User: The target is a TfoX/Sxy family protein from Hyphomicrobiales.

Target sequence: MAVSKEFAECLREQFSVVPGSETRRMFGGVGVFRHGLMYALGTSGGRLAFKTDSETIPAFEAAHCEEWIHTRANGTTARMGYWYAPDYILDDPEAFEKWAFEAYVTAVRADSRKPAGKRKLK

Starting nanobody binder, numbered sequentially along the chain: EVQLVESGGGLVQPGGSLRLSCAASDYTFSDYAYGWYRQAPGKGREFVAAIFTDDLTDYADSVKGRFTISRDNSKNTVYLQMNSLRAEDTAVYYCAANDGSKSDVAYWGQGTQVTVSS

Backbone model:
């Protein structure tokens, strides 16, 4: 089942506050990219999640956000490295920009740890 | 021009398991997102699972907790581990790739049949 056209357009508009961002439909969801780095995903269920790491997770915890966890077929769990966005930012462009930009910076940190030939950024 | 070749389909009893493999021909395997779709007789093709370039995974509600997508970049291979199979899972399963183009799916495999029957 594909993400709704309305949700995809909403995300495109919301992420316009981070210049250079692109939304792309991907496998039933909407991937959000900047400079070739994915930093957010709109799920097929209509929820927005941001890429996180050890530097940003405390802010998500303080905002009482939900971590994206997958339960594998064998009953074990996997942490996806993404957390769902705080609900209030969808109506607050200034807050949205701050949360989205921090997720992009997180993607930049992940990219910088790759071998030089594998990095998207120079 | 990624070529995708699925394998591992077959006949299995309800409650059983199968692991599907999708071998990709492109040396830039780690730069693509991959997914599995399925098509049952008389139905449209439906999303099953995806694994993105940063290993984020997403699943259709009907398979959550039963199926696991994974990949092995050293073998250029994507897997779908299917547990607790049901008759409703009977379908041709297709591997799909997204290369960052505007298309939802840039490349499709030819499919592998999974049949769940007593």
């Amino acid at each position: 089942m594909a993400v709704s056209k309305e949700f995809a357009e909403c995300l495109r508009e919301q992420f316009s506050v981070v210049p250079g961002s692109e939304t792309r439909r991907m496998f039933g969801g909407v991937g959000v990219f900047r400079h070739g780095l994915m930093y957010a995903l709109g799920t097929s269920g209509g929820r927005l999640a941001f890429k996180t790491d050890s530097e940003t997770i405390p802010a998500f915890e303080a905002a009482h956000c939900e971590e994206w966890i997958h339960t594998r077929a064998n009953g074990t769990t996997a942490r996806m490295g993404y957390w769902y966005a705080p609900d209030y930012i969808l109506d607050d462009p200034e807050a949205f920009e701050k949360w989205a930009f921090e997720a992009y910076v997180t993607a930049v940190r992940a990219d910088s740890r790759k071998p030089a030939g594998k990095r998207k950024l120079k | 021009e990624v070529q995708l070749v699925e394998s591992g389909g077959g006949l299995v009893q309800p409650g059983g398991s199968l692991r599907l493999s999708c071998a990709a021909s492109d040396y830039t395997f780690s730069d693509y997102a991959y997914g599995w779709y399925r098509q049952a007789p008389g139905k449209g093709r439906e999303f099953v699972a995806a694994i993105f370039t940063d290993d984020l995974t997403d699943y259709a509600d009907s398979v959550k907790g039963r199926f696991t997508i994974s990949r092995d970049n050293s073998k250029n291979t994507v897997y779908l581990q299917m547990n607790s199979l049901r008759a409703e899972d009977t379908a041709v399963y297709y591997c799909a790739a997204n290369d960052g183009s505007k298309s939802d799916v840039a490349y499709w495999g030819q499919g592998t049949q999974v049949t769940v029957s007593s």

All structures and binding outcomes here are computed predictions, not measurements.

Quick sanity check on the binder mutation Thr57→Ile: gain, loss, or wash?

Expert: A predicted gain. Thr57, in the binder's CDR2 loop, only grazes target Trp68 and Met80. Isoleucine rests against target His70 and Met80 and forms a backbone hydrogen bond to His70, although binder Asn83 loses contact with target Ala73. Isoleucine keeps threonine's branching near the backbone while adding hydrophobic surface, which probably suits these neighbours. This variant becomes the parent, the design on which further mutations are made.

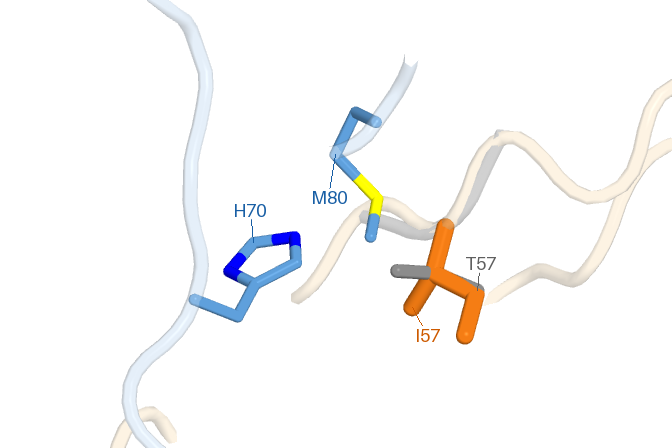
Thr57→Ile beside target His70 and Met80, with the old side chain gray, the new one orange and target residues blue. In every panel, a dashed line is a polar contact in that particular model; the description keeps to bonds found in a majority of the models.

User: Does Leu56→Met hurt binding?

Expert: Yes, predicted binding suffers badly. Leu56 in CDR2 nestles among target Leu41, Trp68, Met80 and Tyr82, whereas the methionine variant has no reliable placement on the target. Both side chains are hydrophobic, so the longer, more flexible shape may be the problem.

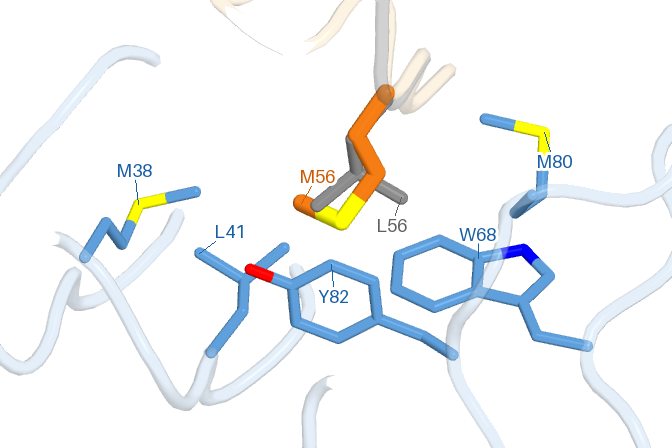
Leu56→Met with target Met38, Leu41, Trp68, Met80 and Tyr82.

User: Does Tyr59→Phe improve recognition of the target?

Expert: No, modelled recognition worsens. With either ring, this CDR2 residue lies against target His70 and makes a backbone hydrogen bond to target Ser44. The contacts don't explain why losing the hydroxyl matters.

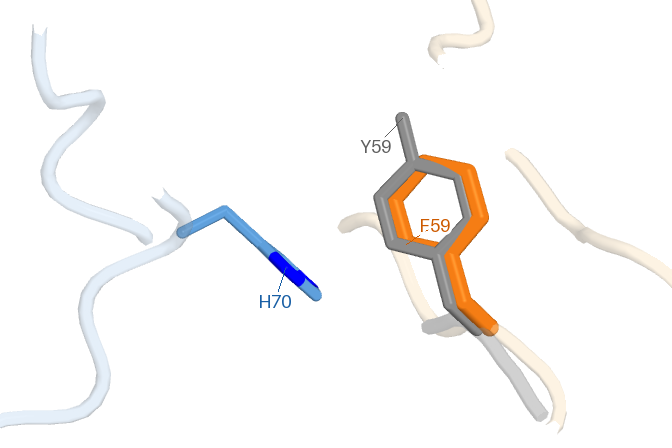
Tyr59→Phe next to target His70.

User: Assuming the Phe52→Arg variant were built, would it beat the parent?

Expert: Probably not; it is predicted to fall far short. Phe52 in CDR2 sits against target Met26, Phe27, Met38 and Leu41, and with arginine no convincing complex emerges. A charged group is probably costly to bury in such an oily patch.

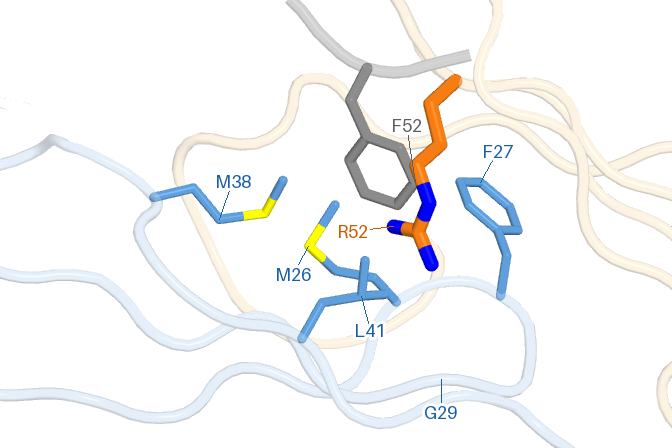
Phe52→Arg with target Met26, Phe27, Gly29, Met38 and Leu41.

User: Does Asp31→Ser + Leu56→Gly + Asp58→Val bring about stronger binding than the parent's?

Expert: No, computed binding weakens sharply, and the binder's position becomes uncertain. In the parent, Asp31 in CDR1 only brushes target Lys118, Leu56 fills its hydrophobic site, and Asp58 in CDR2 meets target Trp68 and hydrogen-bonds to the target's Ser44 backbone. Glycine removes leucine's packing surface, and valine's side chain cannot hydrogen-bond. Either could matter, but this round doesn't separate the mutations.

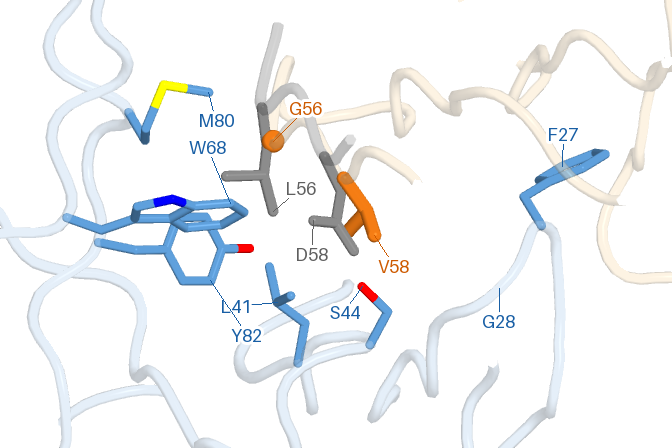
Leu56→Gly + Asp58→Val with target residues including Leu41, Ser44, Trp68 and Tyr82.

User: Should Asp54→Phe be considered a downgrade from the parent?

Expert: Yes, a large predicted downgrade. Asp54 in CDR2 forms a salt bridge with target Lys51 and a hydrogen bond to target Tyr82. Phenylalanine's bulky, uncharged ring can supply neither, which may be why the variant finds no dependable fit.

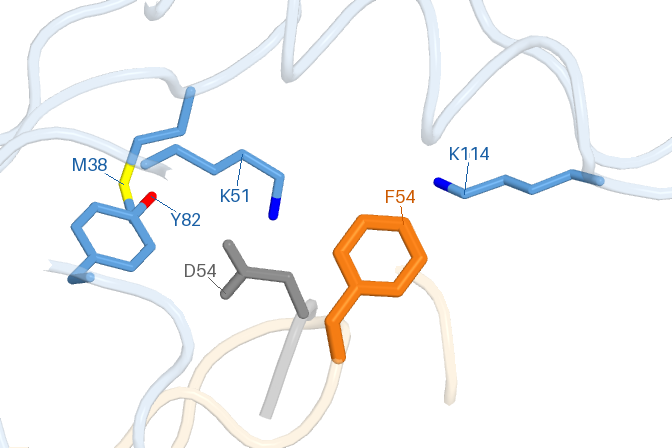
Asp54→Phe laid onto the parent's pose, with target Met38, Lys51, Tyr82 and Lys114.

User: Quick check on Gly35→Trp + Tyr59→Ile + Ser103→Asn: gain, loss, or wash?

Expert: A heavy predicted loss, with no trustworthy bound structure. In the parent, Gly35 in CDR1 and Ser103 in CDR3 lightly touch target Phe27 and Arg25, respectively, while Tyr59 engages target Ser44 and His70. Tryptophan might crowd Phe27, and isoleucine removes the ring beside His70, but the blame can't be assigned.

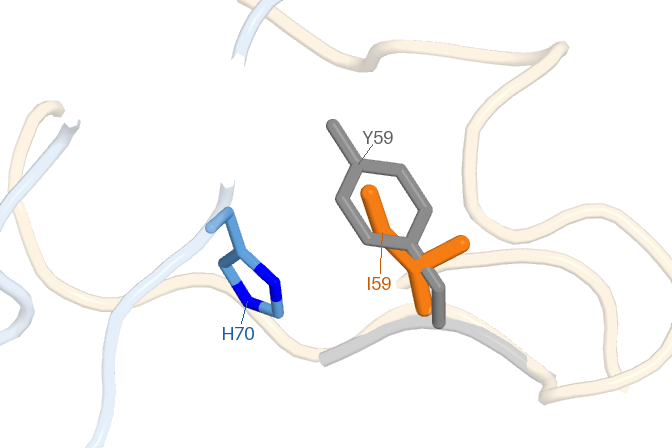
Tyr59→Ile laid onto the parent's pose, beside target His70.

User: Does Phe52→Leu + Asp54→Leu + Asp55→Tyr hurt binding?

Expert: Yes, it is expected to hurt severely, and the new contacts are unclear. These CDR2 mutations remove the ring facing target Met26 and Phe27, erase the charge paired with target Lys51, and enlarge a residue with no stable partner. The result fits the earlier need for Asp54, though all three may contribute.

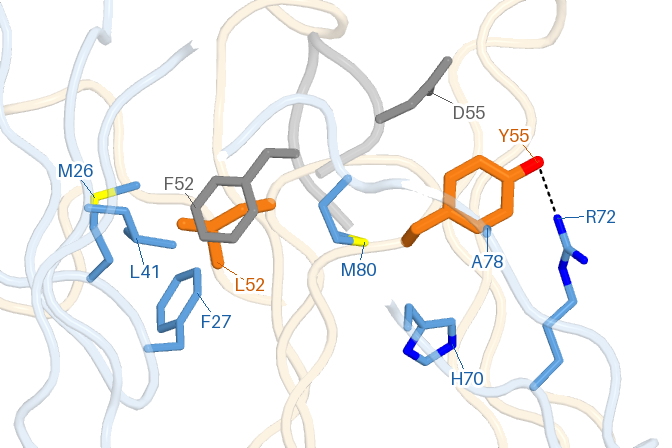
Phe52→Leu + Asp55→Tyr with target residues including Met26, Phe27, Leu41 and His70.

User: Does Leu56→Phe + Ile57→Leu + Tyr59→Phe confer better recognition?

Expert: No, predicted recognition is far worse, with no settled binding position. In the parent, Leu56 occupies the site around target Trp68 and Tyr82, while Ile57 and Tyr59 both lean on target His70. Tyr59→Phe is already unfavorable alone, and reshaping the other two side chains may compound the damage.

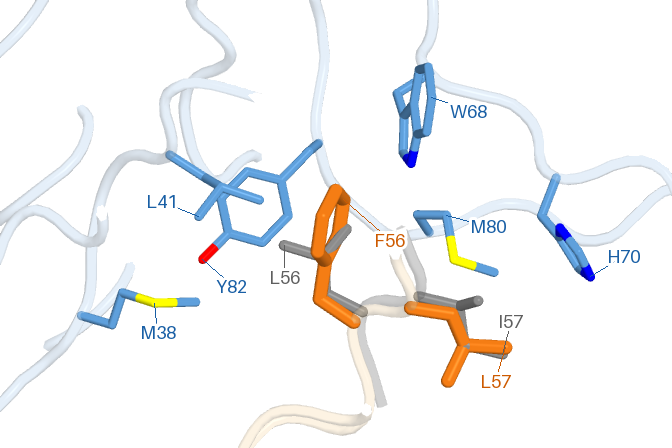
Leu56→Phe + Ile57→Leu with target residues including Trp68, His70, Met80 and Tyr82.

User: If Tyr34→Arg + Leu56→Gln + Gly100→Tyr were built, would it outbind the parent?

Expert: Probably not; the prediction puts it far behind and cannot place it reliably. The parent's Tyr34 in CDR1 and Gly100 in CDR3 just skim target Phe27 and Arg24, respectively. Glutamine brings a polar amide to Leu56's hydrophobic site, while the added charge and bulk might disturb the loops. Their separate effects are unknown.

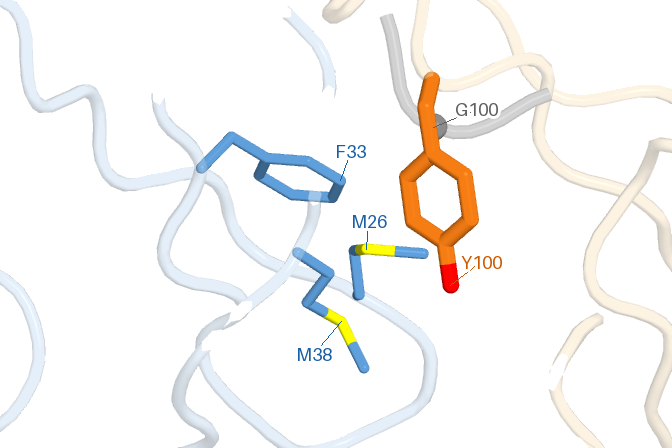
Gly100→Tyr laid onto the parent's pose, with target Met26, Phe33 and Met38.

User: Does Asp55→Met make binding stronger than the parent's?

Expert: No, modelled binding weakens. Neither side chain at this CDR2 position contacts the target consistently. However, binder Phe52 loses target Met38 and binder Asn98 loses target Met26, suggesting an indirect effect on how the loops sit.

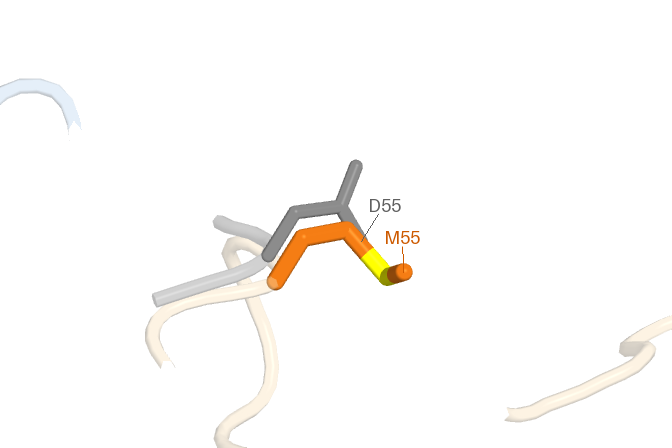
Asp55→Met, with no target residue near enough to be drawn.

User: We would like to know whether Leu56→Phe + Gly100→Leu + Lys102→Tyr counts as a downgrade.

Expert: Yes, a steep predicted downgrade, without a credible complex. In the parent's CDR3, Gly100 hardly reaches target Arg24 and Lys102 has no lasting target contact, so Leu56 has the most packing to lose. Phenylalanine might overfill its site, but losing glycine's flexibility could also contribute.

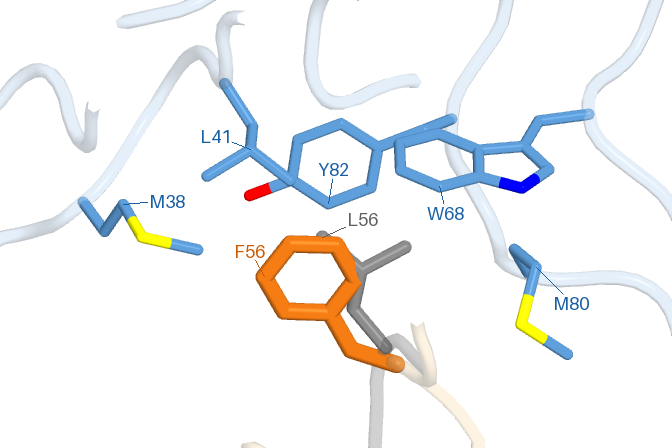
Leu56→Phe laid onto the parent's pose, with target Met38, Leu41, Trp68, Met80 and Tyr82.

User: Sanity check on Ala33→Ser + Phe52→Tyr + Leu56→Pro: gain, loss, or wash?

Expert: A computed gain. Ser33 in CDR1 touches target Phe27, as alanine does. Tyr52 preserves the ring's contacts with target Met26, Phe27, Met38 and Leu41 and adds a hydrogen bond to the Met26 backbone. Pro56 keeps target Trp68 and Tyr82 but gives up Leu41 and Met80. Meanwhile, binder Asp54 trades its bonds to target Lys51 and Tyr82 for a salt bridge with target Lys114.

The tyrosine hydroxyl may anchor the ring, and proline may stiffen CDR2, but no mutation can be credited alone. All three join Ile57 in the new parent.

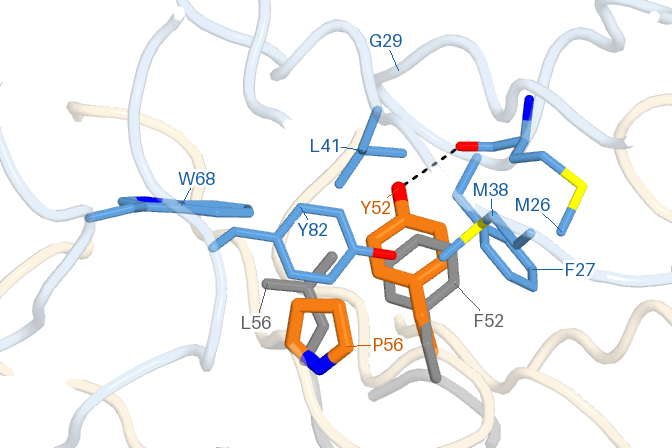
Phe52→Tyr + Leu56→Pro with target residues including Met26, Phe27, Trp68 and Tyr82.

User: Does Tyr52→Trp + Pro56→Tyr + Ala96→Ile hurt binding?

Expert: Yes, predicted binding drops greatly, leaving no well-defined arrangement. The parent's Tyr52 bonds to the target's Met26 backbone, Pro56 meets target Trp68 and Tyr82, and Ala96 in CDR3 touches target Phe27. Every replacement is larger, so crowding is a plausible cause.

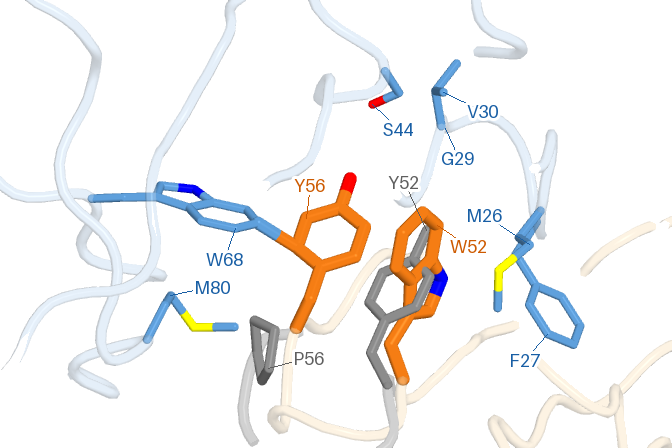
Tyr52→Trp + Pro56→Tyr with target residues including Met26, Phe27, Trp68 and Met80.

User: Does Ala96→Tyr alone improve recognition?

Expert: No, computed recognition worsens. Tyrosine contacts target Phe27 just as alanine does, but binder Val105 loses its contact with that ring. The larger side chain may compete for space around Phe27.

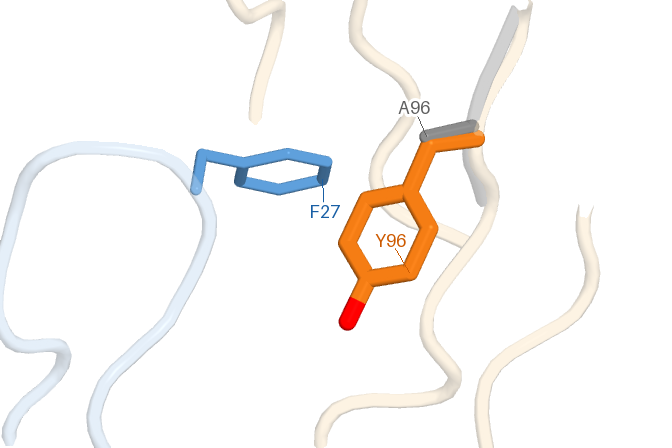
Ala96→Tyr beside target Phe27.

User: Assuming Ile57→Leu were built, would it beat the parent?

Expert: Probably not; it is expected to trail by a wide margin. Leucine reaches target Met80 but lacks isoleucine's backbone hydrogen bond to target His70, and binder Asn98 loses target Met26. Isoleucine branches at the beta carbon, which favors an extended backbone, so moving the branch outward may misalign that bond.

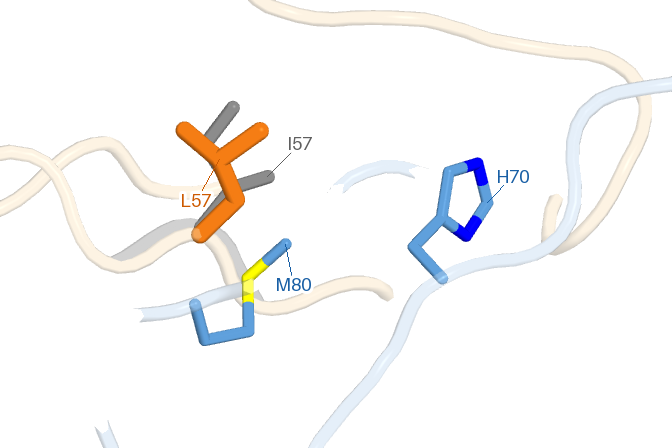
Ile57→Leu with target His70 and Met80.

User: Does Asn98→Gln bring about stronger binding than the parent's?

Expert: Yes, much stronger binding is predicted. Asn98 in CDR3 lies against target Met26 and Phe27. Glutamine keeps Met26, lets go of Phe27 and hydrogen-bonds to the target's Arg25 backbone, probably because its extra methylene extends the amide's reach.

Elsewhere, binder Asp54 regains its salt bridge with target Lys51 and binder Ser101 settles against target Phe33 and Gly36, while binder Val105 leaves target Phe27. Gln98 is carried into the new parent.

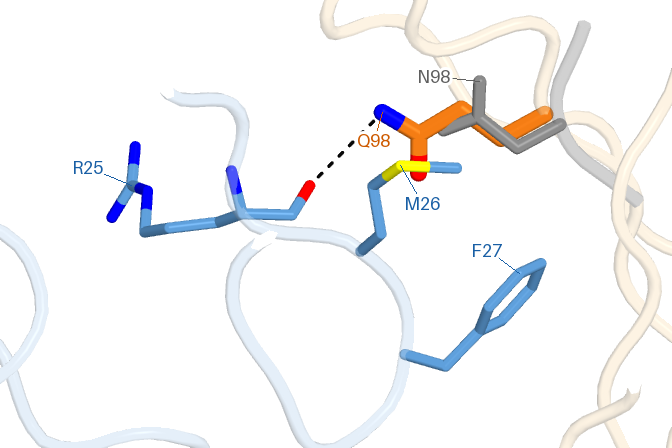
Asn98→Gln with target Arg25, Met26 and Phe27.

User: Should Ser103→Glu be regarded as a downgrade from this parent?

Expert: Yes, a major predicted downgrade. Ser103 in CDR3 only grazes target Arg24, whereas glutamate presses against it, though without a salt bridge. Binder Gln98 gains target Phe27, but binder Asp54, Ala96 and Ser101 lose target Lys51, Phe27 and Phe33, respectively. The closer local contact seems to come at the expense of the wider fit.

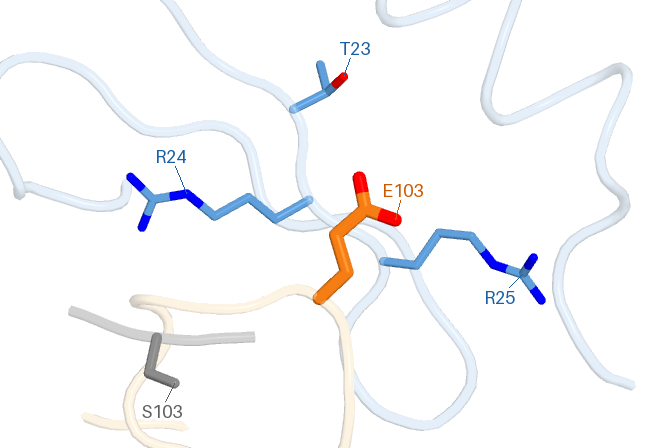
Ser103→Glu with the parent laid onto the new pose, beside target Thr23, Arg24 and Arg25.

User: Quick check on Ile57→Gly: gain, loss, or wash?

Expert: A large predicted loss, with no dependable placement on the target. Glycine could in principle keep Ile57's backbone hydrogen bond to target His70, so the result again suggests that the side chain helps hold CDR2 in shape.

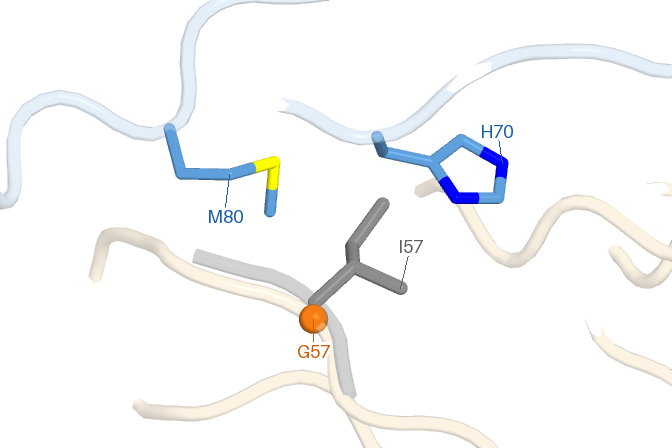
Ile57→Gly with target His70 and Met80.

User: Which design comes out best overall?

Expert: The one carrying Ala33→Ser + Phe52→Tyr + Leu56→Pro + Thr57→Ile + Asn98→Gln. It is predicted to bind far better than the starting nanobody, with a confidently modelled interface.

Its sequence: EVQLVESGGGLVQPGGSLRLSCAASDYTFSDYSYGWYRQAPGKGREFVAAIYTDDPIDYADSVKGRFTISRDNSKNTVYLQMNSLRAEDTAVYYCAAQDGSKSDVAYWGQGTQVTVSS

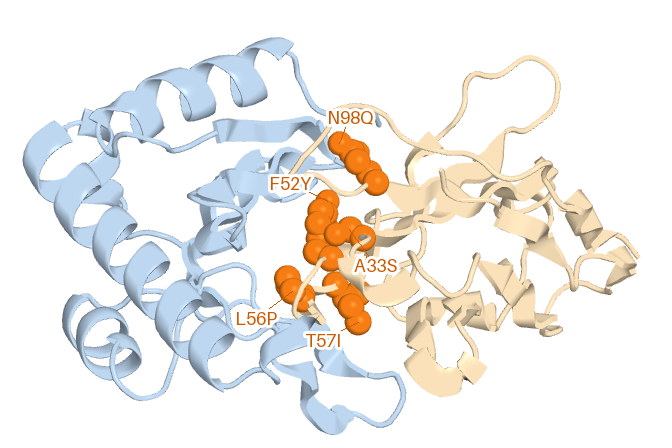
The whole final complex, with the target pale blue, the binder pale orange and side chains that differ from the start as orange spheres.

User: What does this target want from a binder?

Expert: The predictions favor a snug enclosure for target Phe27, built from the binder's aromatic Tyr37, Phe47 and Tyr52 and its small Ser33, Ala50 and Ala96. They also favor polar tips that reach the target's backbone there: binder Gln98, Tyr52 and Tyr37 hydrogen-bond to target Arg25, Met26 and Phe27, respectively.

Along CDR2, they favor acidic Asp54 facing target Lys51 and Lys114, compact Pro56 against target Trp68 and Tyr82, and beta-branched Ile57 with its backbone bond to target His70. Binder Asp58 and Tyr59 hold target Ser44, with the tyrosine ring against His70. Ser33, Tyr52 and Pro56 are supported only as a set.

The predictions argue against arginine at binder position 52, methionine at 56, leucine or glycine at 57, a bulky ring at 54 or 96, and glutamate at 103. They also favor keeping the binder's Asp55 and Tyr59 hydroxyl, even though neither has an evident partner on the target.